# Substitutions in an antibody Fv against a DUF3862 domain-containing protein

The target was the DUF3862 domain-containing protein from *Lacticaseibacillus pantheris*.

Target sequence: MKTDRKNDITLDAYNKITTSTSYDDVNKQLGEPNSINESVFSGTTTLIAVYMNKDMTQFATITFTNNAVSSKTETNLK

Starting Fv, with the heavy chain (HC) and light chain (LC) each numbered sequentially: VH: EVQLVQSGAEVKKPGASVKVSCKASGFTFTSGRIHWVRQRPGQGLEWIGWIYPGDDDTMFDPKFQGKARITVDASISTAYLELSRLRSDDTAVYYCSRFILDYWGQGTLVTVSS VL: AVVMTQTPLSLPVTLGQPASISCKSSQSLQANEGIVNLNWFQQRPGQSPKRLIYLTYIRDSGVPDRFSGSGSGTDFTLKISRVEAEDLGVYYCWQGMHKPATFGQGTKLEIK

Structure prediction before any mutation:
């Protein structure tokens, strides 16, 4: 049974992610990330999350500073 | 914690088949790819193929098409690599890895000798 | 299939000195203006490969900051700013932008 397969993200969904959205709220919109990298420096937490489609040439990279989107990039989202 | 645990070493004769398992834990098994990678003695890494456990789609490097078969049993979060018509140059360590190769199994040595 | 060519194949180094490994693709890996799915792995003797850098420049957790990745188009580089003894082993690049995905042939980092 394959009922819990992560859905692919679209360019439209990516474009709706705004600065200051929390990590949890992004995940509600895009699903669970495929990888995360977190670091803390001088009290600032930086988390980089990668959201990758079934086609691994299609993905979004979203950076959170202190739990708020501070930047985003996408590759090949449709 | 993410883990990929592979089945133990195998010794096979030429012409036989082998099925290597890769049991996953610590992540949602259906959320991304499981890859298989070969490393022959003293050689580099060779990508064999992947399976997407969510819908059982596969892709192979053409040189393994027809030699390798990749399957999953999602009920036990396990991926399999099956190699057929084994030859001595199929002797190698076979690794599984997930997603964009961020976690790797410990490897399974398959030895093919008469 | 896209061929990933690593240079050099063997890289003798003096401990404490920098090292640089090149990975060149036979076709551009650049899609749009986005980040390229080009990744670097280290394999120490007798061990499974370990990912160091993913998506060209992101260091995996626990990877020392002396490792860095860069590049675009067809030309990608892994740098080690000061080589330490635990860095010895073989380094591979791997691309996920073209089907099938392919590894470079590897670069052996060894003490001069």
């Amino acid at each position: 049974m394959k009922t819990d397969r992560k859905n692919d993200i679209t360019l439209d969904a990516y474009n709706k992610i705004t600065t200051s959205t929390s990590y949890d709220d992004v995940n509600k919109q895009l699903g669970e990330p495929n990888s995360i990298n977190e670091s803390v420096f001088s009290g600032t937490t930086t988390l980089i999350a990668v959201y990758m489609n079934k086609d691994m040439t299609q993905f979004a990279t979203i950076t959170f500073t202190n739990n708020a989107v501070s930047s985003k990039t996408e590759t090949n989202l449709k | 914690e993410v883990q990929l645990v592979q089945s133990g070493a195998e010794v096979k004769k030429p012409g036989a088949s082998v099925k290597v398992s890769c049991k996953a834990s610590g992540f949602t098994f259906t959320s991304g790819r499981i890859h298989w990678v070969r490393q022959r003695p003293g050689q580099g890494l060779e990508w064999i193929g992947w399976i997407y456990p969510g819908d059982d789609d596969t892709m192979f490097d053409p040189k393994f098409q027809g030699k390798a078969r990749i399957t999953v049993d999602a009920s036990i979060s396990t991926a399999y690599l099956e190699l057929s018509r084994l030859r001595s140059d199929d002797t190698a360590v076979y690794y599984c890895s997930r997603f964009i190769l961020d976690y790797w199994g410990q490897g399974t040595l398959v030895t093919v000798s008469s | 299939a896209v061929v990933m060519t690593q240079t050099p194949l063997s890289l003798p180094v003096t401990l404490g000195q920098p090292a640089s490994i090149s990975c060149k693709s036979s076709q551009s890996l650049q899609a749009n203006e986005g980040i390229v799915n080009l990744n670097w792995f280290q394999q120490r003797p007798g061990q499974s490969p370990k990912r160091l850098i993913y998506l060209t420049y992101i260091r995996d957790s626990g990877v020392p900051d002396r490792f860095s990745g860069s590049g675009s188009g067809t030309d990608f580089t892994l740098k080690i700013s000061r080589v330490e003894a635990e860095d010895l082993g073989v380094y591979y690049c791997w691309q996920g932008m073209h089907k099938p995905a392919t590894f470079g042939q590897g670069t052996k980092l060894e003490i001069k």

All structures and binding effects here were computed rather than measured, and may be mistaken.

## 1. LC V36T

Binding with LC V36T was predicted to hold. Val36, in CDR-L1, only grazed target Phe59, and threonine did the same. The two side chains have a similar size and branching, and the added hydroxyl found no partner on the target. The starting design remained the baseline.

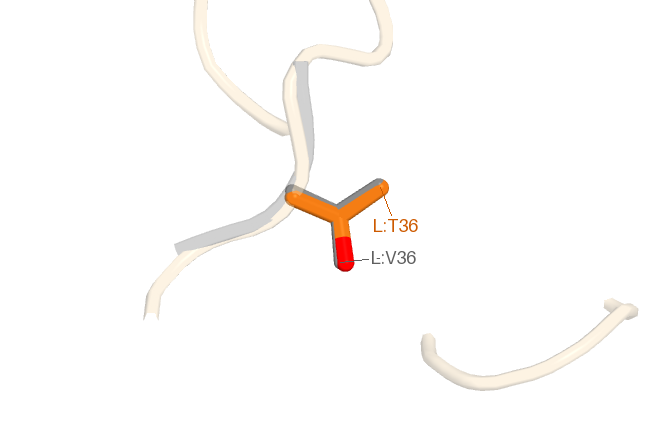
LC V36T, with the old side chain in gray and the new one in orange; target residues, blue in close-ups, were too distant to be drawn here. These views use one predicted model apiece and draw its polar contacts as dashes; the text goes by what most predictions agree on, which may be fewer bonds.

## 2. LC G96K

With LC G96K, the binder was predicted to bind the target far less tightly. Gly96, in CDR-L3, lay in light contact with target Met56 and Thr57, whereas the mutant could not be placed reliably on the target. A long, charged side chain probably did not fit so close to this target loop. Glycine stayed in the baseline.

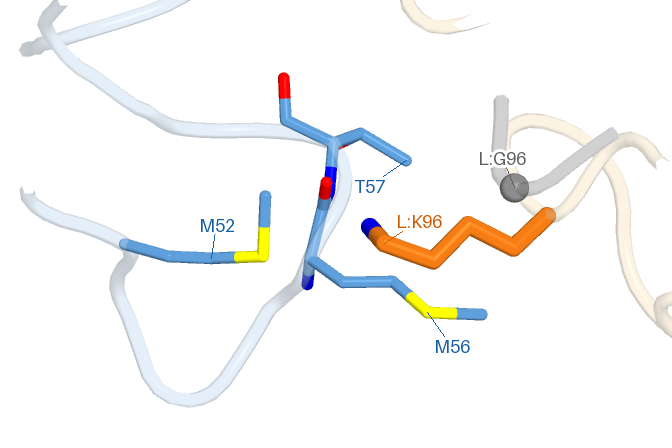
LC G96K laid onto the baseline pose, with target Met52, Met56 and Thr57.

## 3. LC I58M

When introduced into this binder, LC I58M impaired predicted binding. Ile58, in CDR-L2, rested against Ile48 on a target strand. Methionine kept that contact, so the contacts did not explain the loss. One possibility was that a stiff, branched side chain suited this hydrophobic spot better than a flexible one. The substitution was dropped.

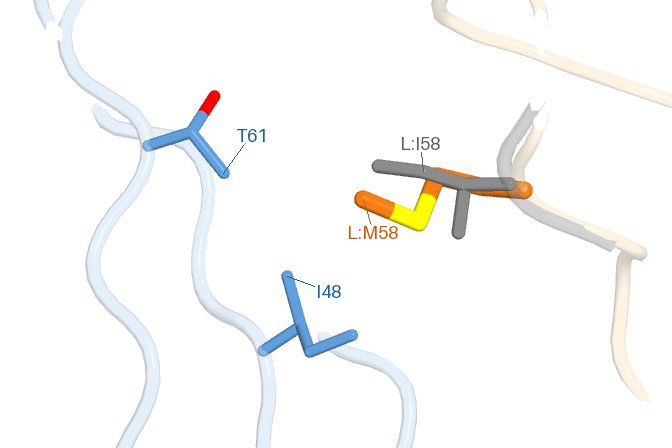
LC I58M with target Ile48 and Thr61.

## 4. LC I35L

Modelled binding with LC I35L stayed about the same. Ile35, in CDR-L1, lay against target Thr61 and hydrogen-bonded through its backbone to target Thr75. Leucine preserved both interactions and also reached target Thr73. Elsewhere, HC Arg33 settled against target Lys54, and LC Asn32 gained a hydrogen bond to the backbone of target Glu74. These additions brought no clear benefit, and the baseline was unchanged.

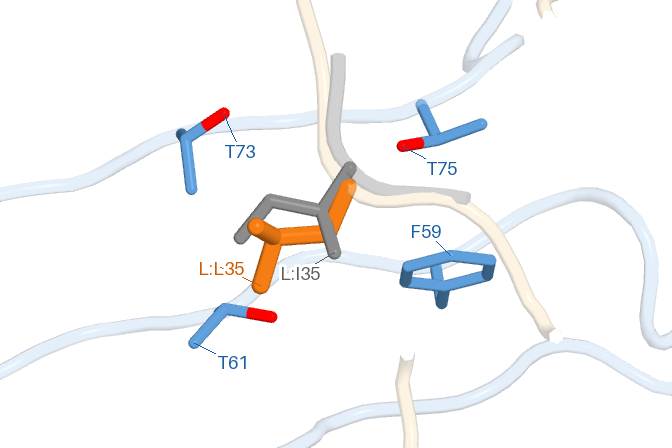
LC I35L with target Phe59, Thr61, Thr73 and Thr75.

## 5. HC D102L

With HC D102L, the binder was expected to bind much less tightly. Asp102, in CDR-H3, had only marginal contact with target Asn34, yet the leucine mutant gave no dependable model of the complex. So faint a contact could hardly account for so large a loss. The aspartate may instead have supported the shape of CDR-H3 through polar interactions that leucine could not make. It was retained.

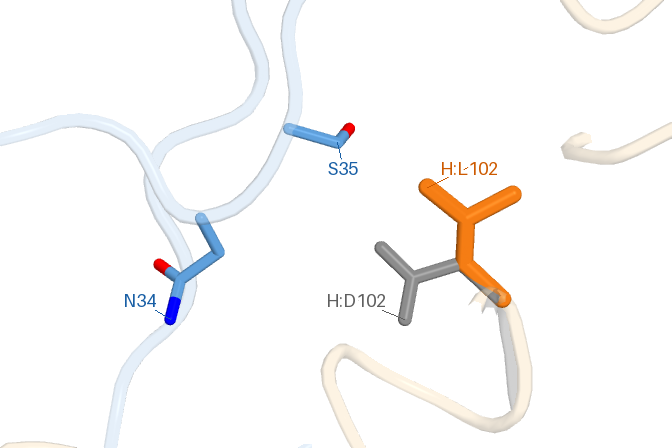
HC D102L superimposed on the baseline pose, with target Asn34 and Ser35.

## 6. LC N32R

Introducing LC N32R had essentially no effect on computed binding. Asn32, in CDR-L1, skimmed target Glu74, Thr75 and Asn76. Arginine brushed only Asn76 and, despite its positive charge, formed no salt bridge with Glu74. HC Arg33 again gained packing against target Lys54. The mutant was not carried forward.

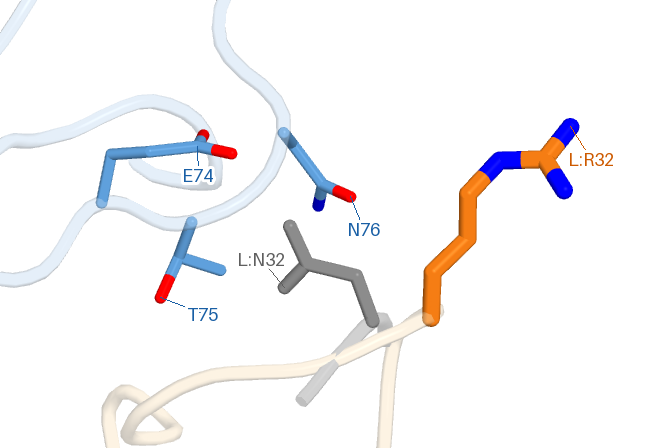
LC N32R with target Glu74, Thr75 and Asn76.

## 7. HC D56N

Binding with HC D56N held in the prediction. Asp56, in CDR-H2, just reached target Lys2, while asparagine had no persistent contact with the target. The swap removed a negative charge with little change in shape, which suggested that neither the charge nor the glancing contact mattered much. The baseline kept aspartate.

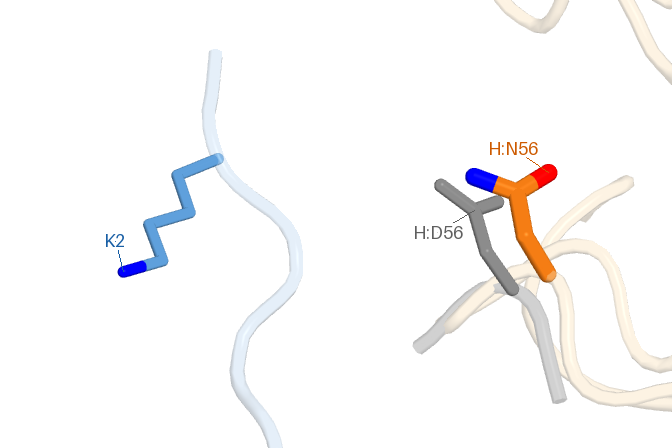
HC D56N with target Lys2.

## 8. LC N32T + LC N37D

With LC N32T + LC N37D, the binder was predicted to bind far more weakly. Both positions lay in CDR-L1. Threonine at 32 lost the light contacts with target Glu74, Thr75 and Asn76. Aspartate at 37 still lay against target Phe59 but lacked the hydrogen bond that asparagine had made to the backbone of target Met56. New contacts elsewhere did not compensate: HC Arg33 met target Lys54, HC Ile100 met target Val50, and LC Arg51 hydrogen-bonded to target Ser35.

An asparagine amide can donate a hydrogen bond to a backbone carbonyl, whereas a carboxylate cannot, and a charge is costly to bury beside a phenyl ring. This made N37D a plausible cause, but neither substitution was tried alone. Both were discarded.

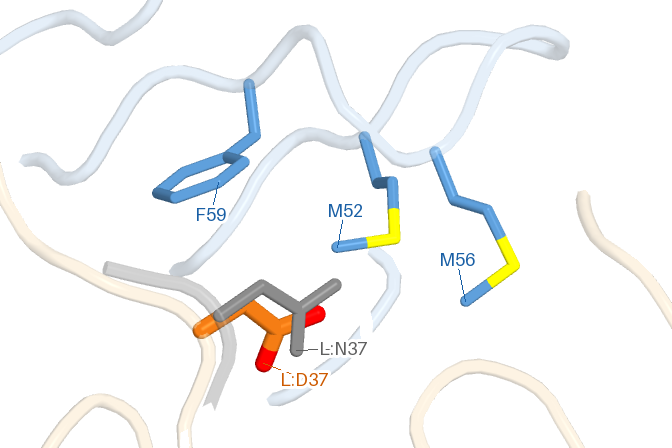
LC N37D with target Met52, Met56 and Phe59.

## 9. LC V36W

When placed in this binder, LC V36W severely impaired modelled binding. Valine had been only at the edge of contact with target Phe59, and with tryptophan no trustworthy binding arrangement emerged. Since the similarly sized threonine had been tolerated, bulk was the likely problem, perhaps because the indole ring distorted CDR-L1. Valine stayed.

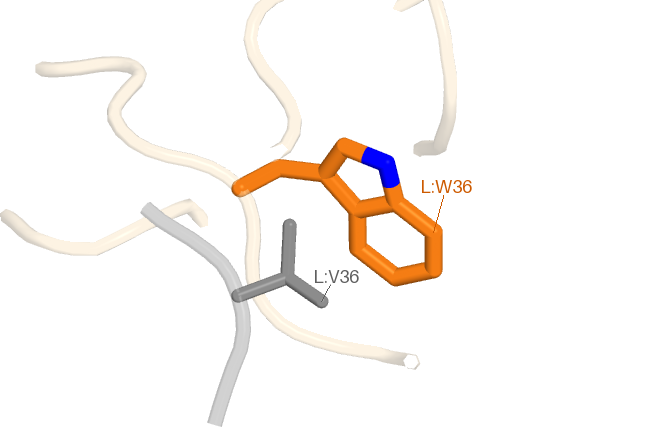
LC V36W, with no target residue near enough to be drawn.

## 10. HC S31Q

Binding with HC S31Q was computed to be about unchanged. Ser31, in CDR-H1, lightly touched target Asn34. The longer glutamine lay against target Glu32 and hydrogen-bonded to the backbone of target Pro33, and LC Tyr54 gained a hydrogen bond to target Ser35. The cost of ordering and desolvating a flexible polar side chain may have offset these gains. The baseline stood.

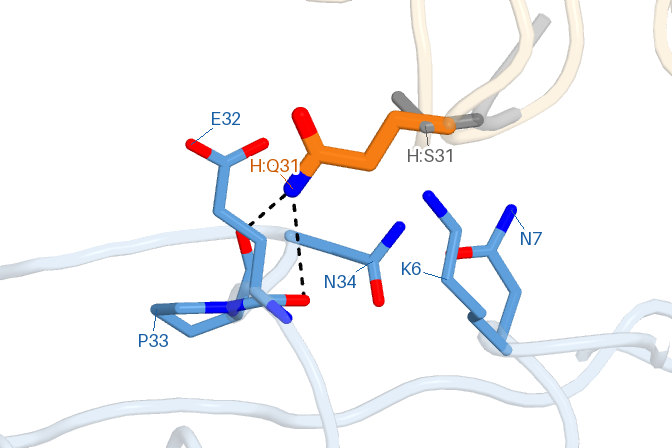
HC S31Q with target Lys6, Asn7, Glu32, Pro33 and Asn34.

## 11. HC G32N + LC G96A

With HC G32N + LC G96A, the binder was predicted to bind more tightly. HC Gly32, in CDR-H1, had made no lasting target contact, and asparagine came just within reach of target Asn34. In CDR-L3, alanine packed against target Met56, which glycine had only grazed. HC His35 also gained packing with Met56, while LC Trp94 lost it. HC Phe99 reached target Met52 and LC Ile35 reached target Thr73, but the backbone of LC Arg59 lost its hydrogen bond to target Asn37.

A methyl group at LC 96 may have filled a space too small for lysine, although the gain could not be assigned to either substitution alone. The double mutant became the baseline.

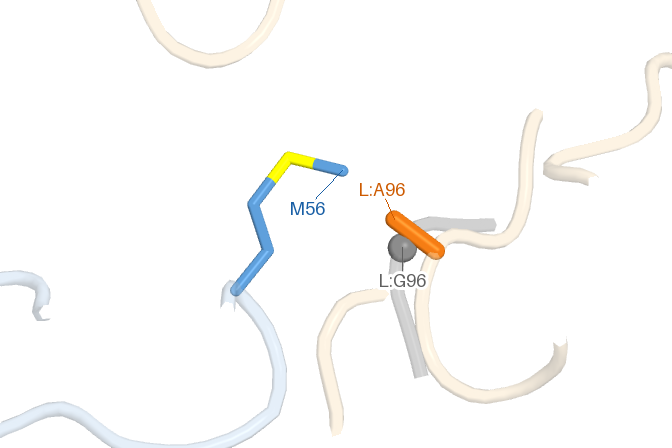
LC G96A with target Met56.

## 12. LC I35P

When introduced into the new baseline, LC I35P improved predicted binding. Proline gave up the packing of isoleucine against target Thr73 but kept the backbone hydrogen bond to target Thr75. Elsewhere, LC Tyr54 came against target Ser35, LC Leu55 came against target Met52, and LC Arg59 recovered its backbone hydrogen bond to target Asn37.

Leucine had added packing here without benefit, and proline helped while making less. Its ring may therefore have acted by holding CDR-L1 in a shape suited to the target. The substitution was carried forward.

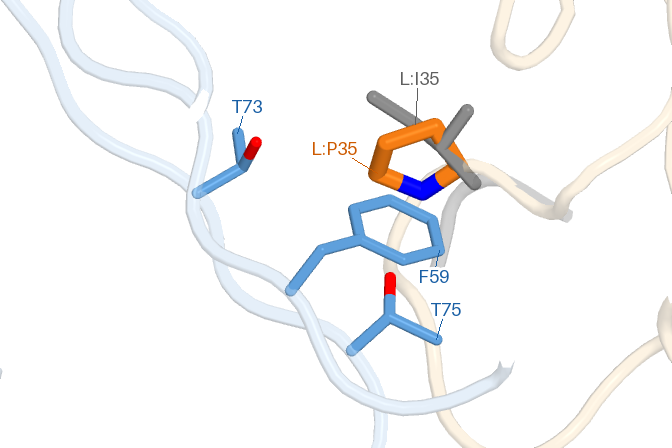
LC I35P with target Phe59, Thr73 and Thr75.

## 13. HC R98G

Binding with HC R98G was expected to hold. Arg98, in CDR-H3, had only a faint contact with target Met1, and glycine had no stable one. HC Asp57 gained packing against target Lys54, while LC Tyr54 lost its packing against target Ser35. The large side chain seemed to contribute little in this baseline, but removing it offered no advantage, and arginine remained.

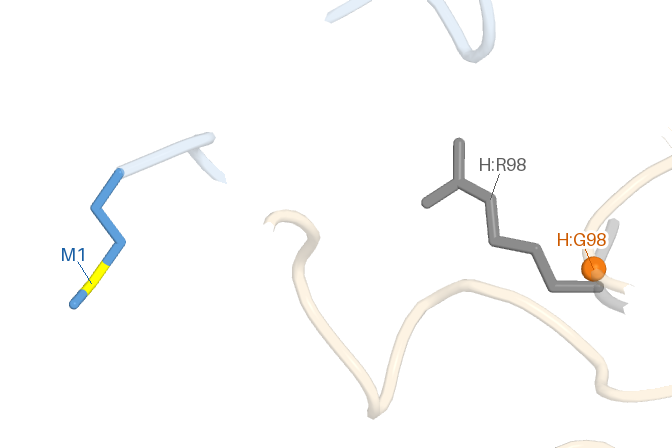
HC R98G with target Met1.

## 14. HC Y52Q

With HC Y52Q, the modelled binder appeared to bind about as tightly as the baseline. Tyr52, in CDR-H2, packed against target Lys54, which glutamine only brushed. The aromatic ring thus seemed dispensable, possibly because nearby HC Asp55 and Asp57 already engaged that lysine by charge. The substitution was not kept.

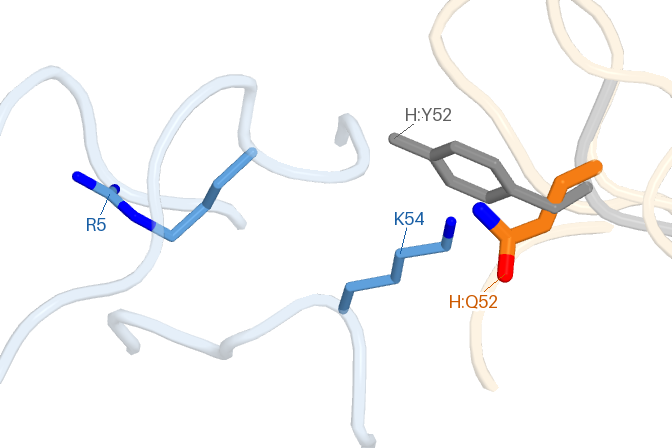
HC Y52Q with target Arg5 and Lys54.

## 15. LC E33K

Introducing LC E33K improved computed binding to the target. Glu33, in CDR-L1, had no consistent target contact, whereas lysine lay against target Glu74 and formed a salt bridge with it. The charge reversal probably replaced a mild repulsion with an attraction.

Other contacts shifted too. HC Asn32 hydrogen-bonded to target Asn34, HC Arg98 bonded to the backbone of the same residue, and HC Asp57 packed against target Lys54. LC Tyr54 lost its hydrogen bond and packing with target Ser35, and LC Leu55 lost its packing with target Met52. This mutant became the baseline.

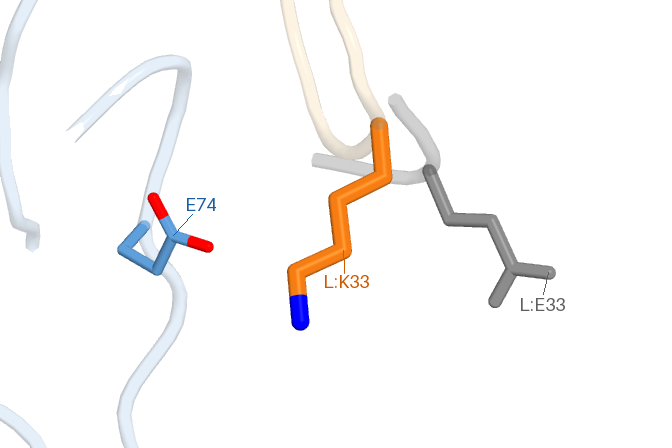
LC E33K with target Glu74.

## The final design and what the target favored

The best design carried HC G32N + LC E33K + LC I35P + LC G96A. It was predicted to bind far better than the starting Fv, and its interface was modelled with confidence.

Final sequence: VH: EVQLVQSGAEVKKPGASVKVSCKASGFTFTSNRIHWVRQRPGQGLEWIGWIYPGDDDTMFDPKFQGKARITVDASISTAYLELSRLRSDDTAVYYCSRFILDYWGQGTLVTVSS VL: AVVMTQTPLSLPVTLGQPASISCKSSQSLQANKGPVNLNWFQQRPGQSPKRLIYLTYIRDSGVPDRFSGSGSGTDFTLKISRVEAEDLGVYYCWQAMHKPATFGQGTKLEIK

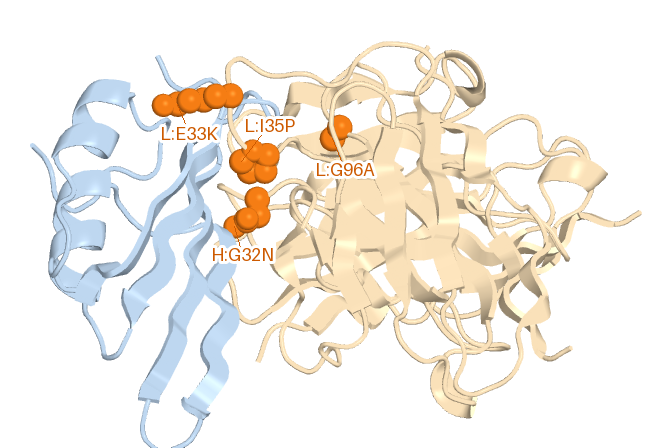
The whole final complex, with the target in pale blue, the binder in pale orange and the side chains that differed from the start as orange spheres.

The predictions favored hydrophobic side chains over the target's strands. HC Phe99, HC Ile100 and LC Leu55 together covered target Val50, Met52 and Phe59. LC Ile58 lay against target Ile48 and Thr61, and was preferred to methionine. In the adjoining loop, target Met56 was met by HC Arg33, HC His35 and the small LC Ala96, while the neutral amide of LC Asn37 hydrogen-bonded to its backbone. Several of these positions were never varied, so their roles rested on the modelled contacts alone.

Around this patch, the models favored complementary charges and polar partners: HC Asp55 and Asp57 for target Lys54, HC Asn32 for target Asn34, and LC Lys33 for target Glu74. Placement seemed to matter, since arginine at neighboring LC 32 made no salt bridge and gave no gain. At LC 35, proline with a backbone hydrogen bond to target Thr75 was favored over a larger aliphatic side chain.

The predictions argued against a long, charged residue at LC 96, a bulky one at LC 36, leucine in place of HC Asp102, and the pair LC N32T + LC N37D. Extra contacts alone, as with HC S31Q or LC I35L, were not enough to strengthen predicted binding.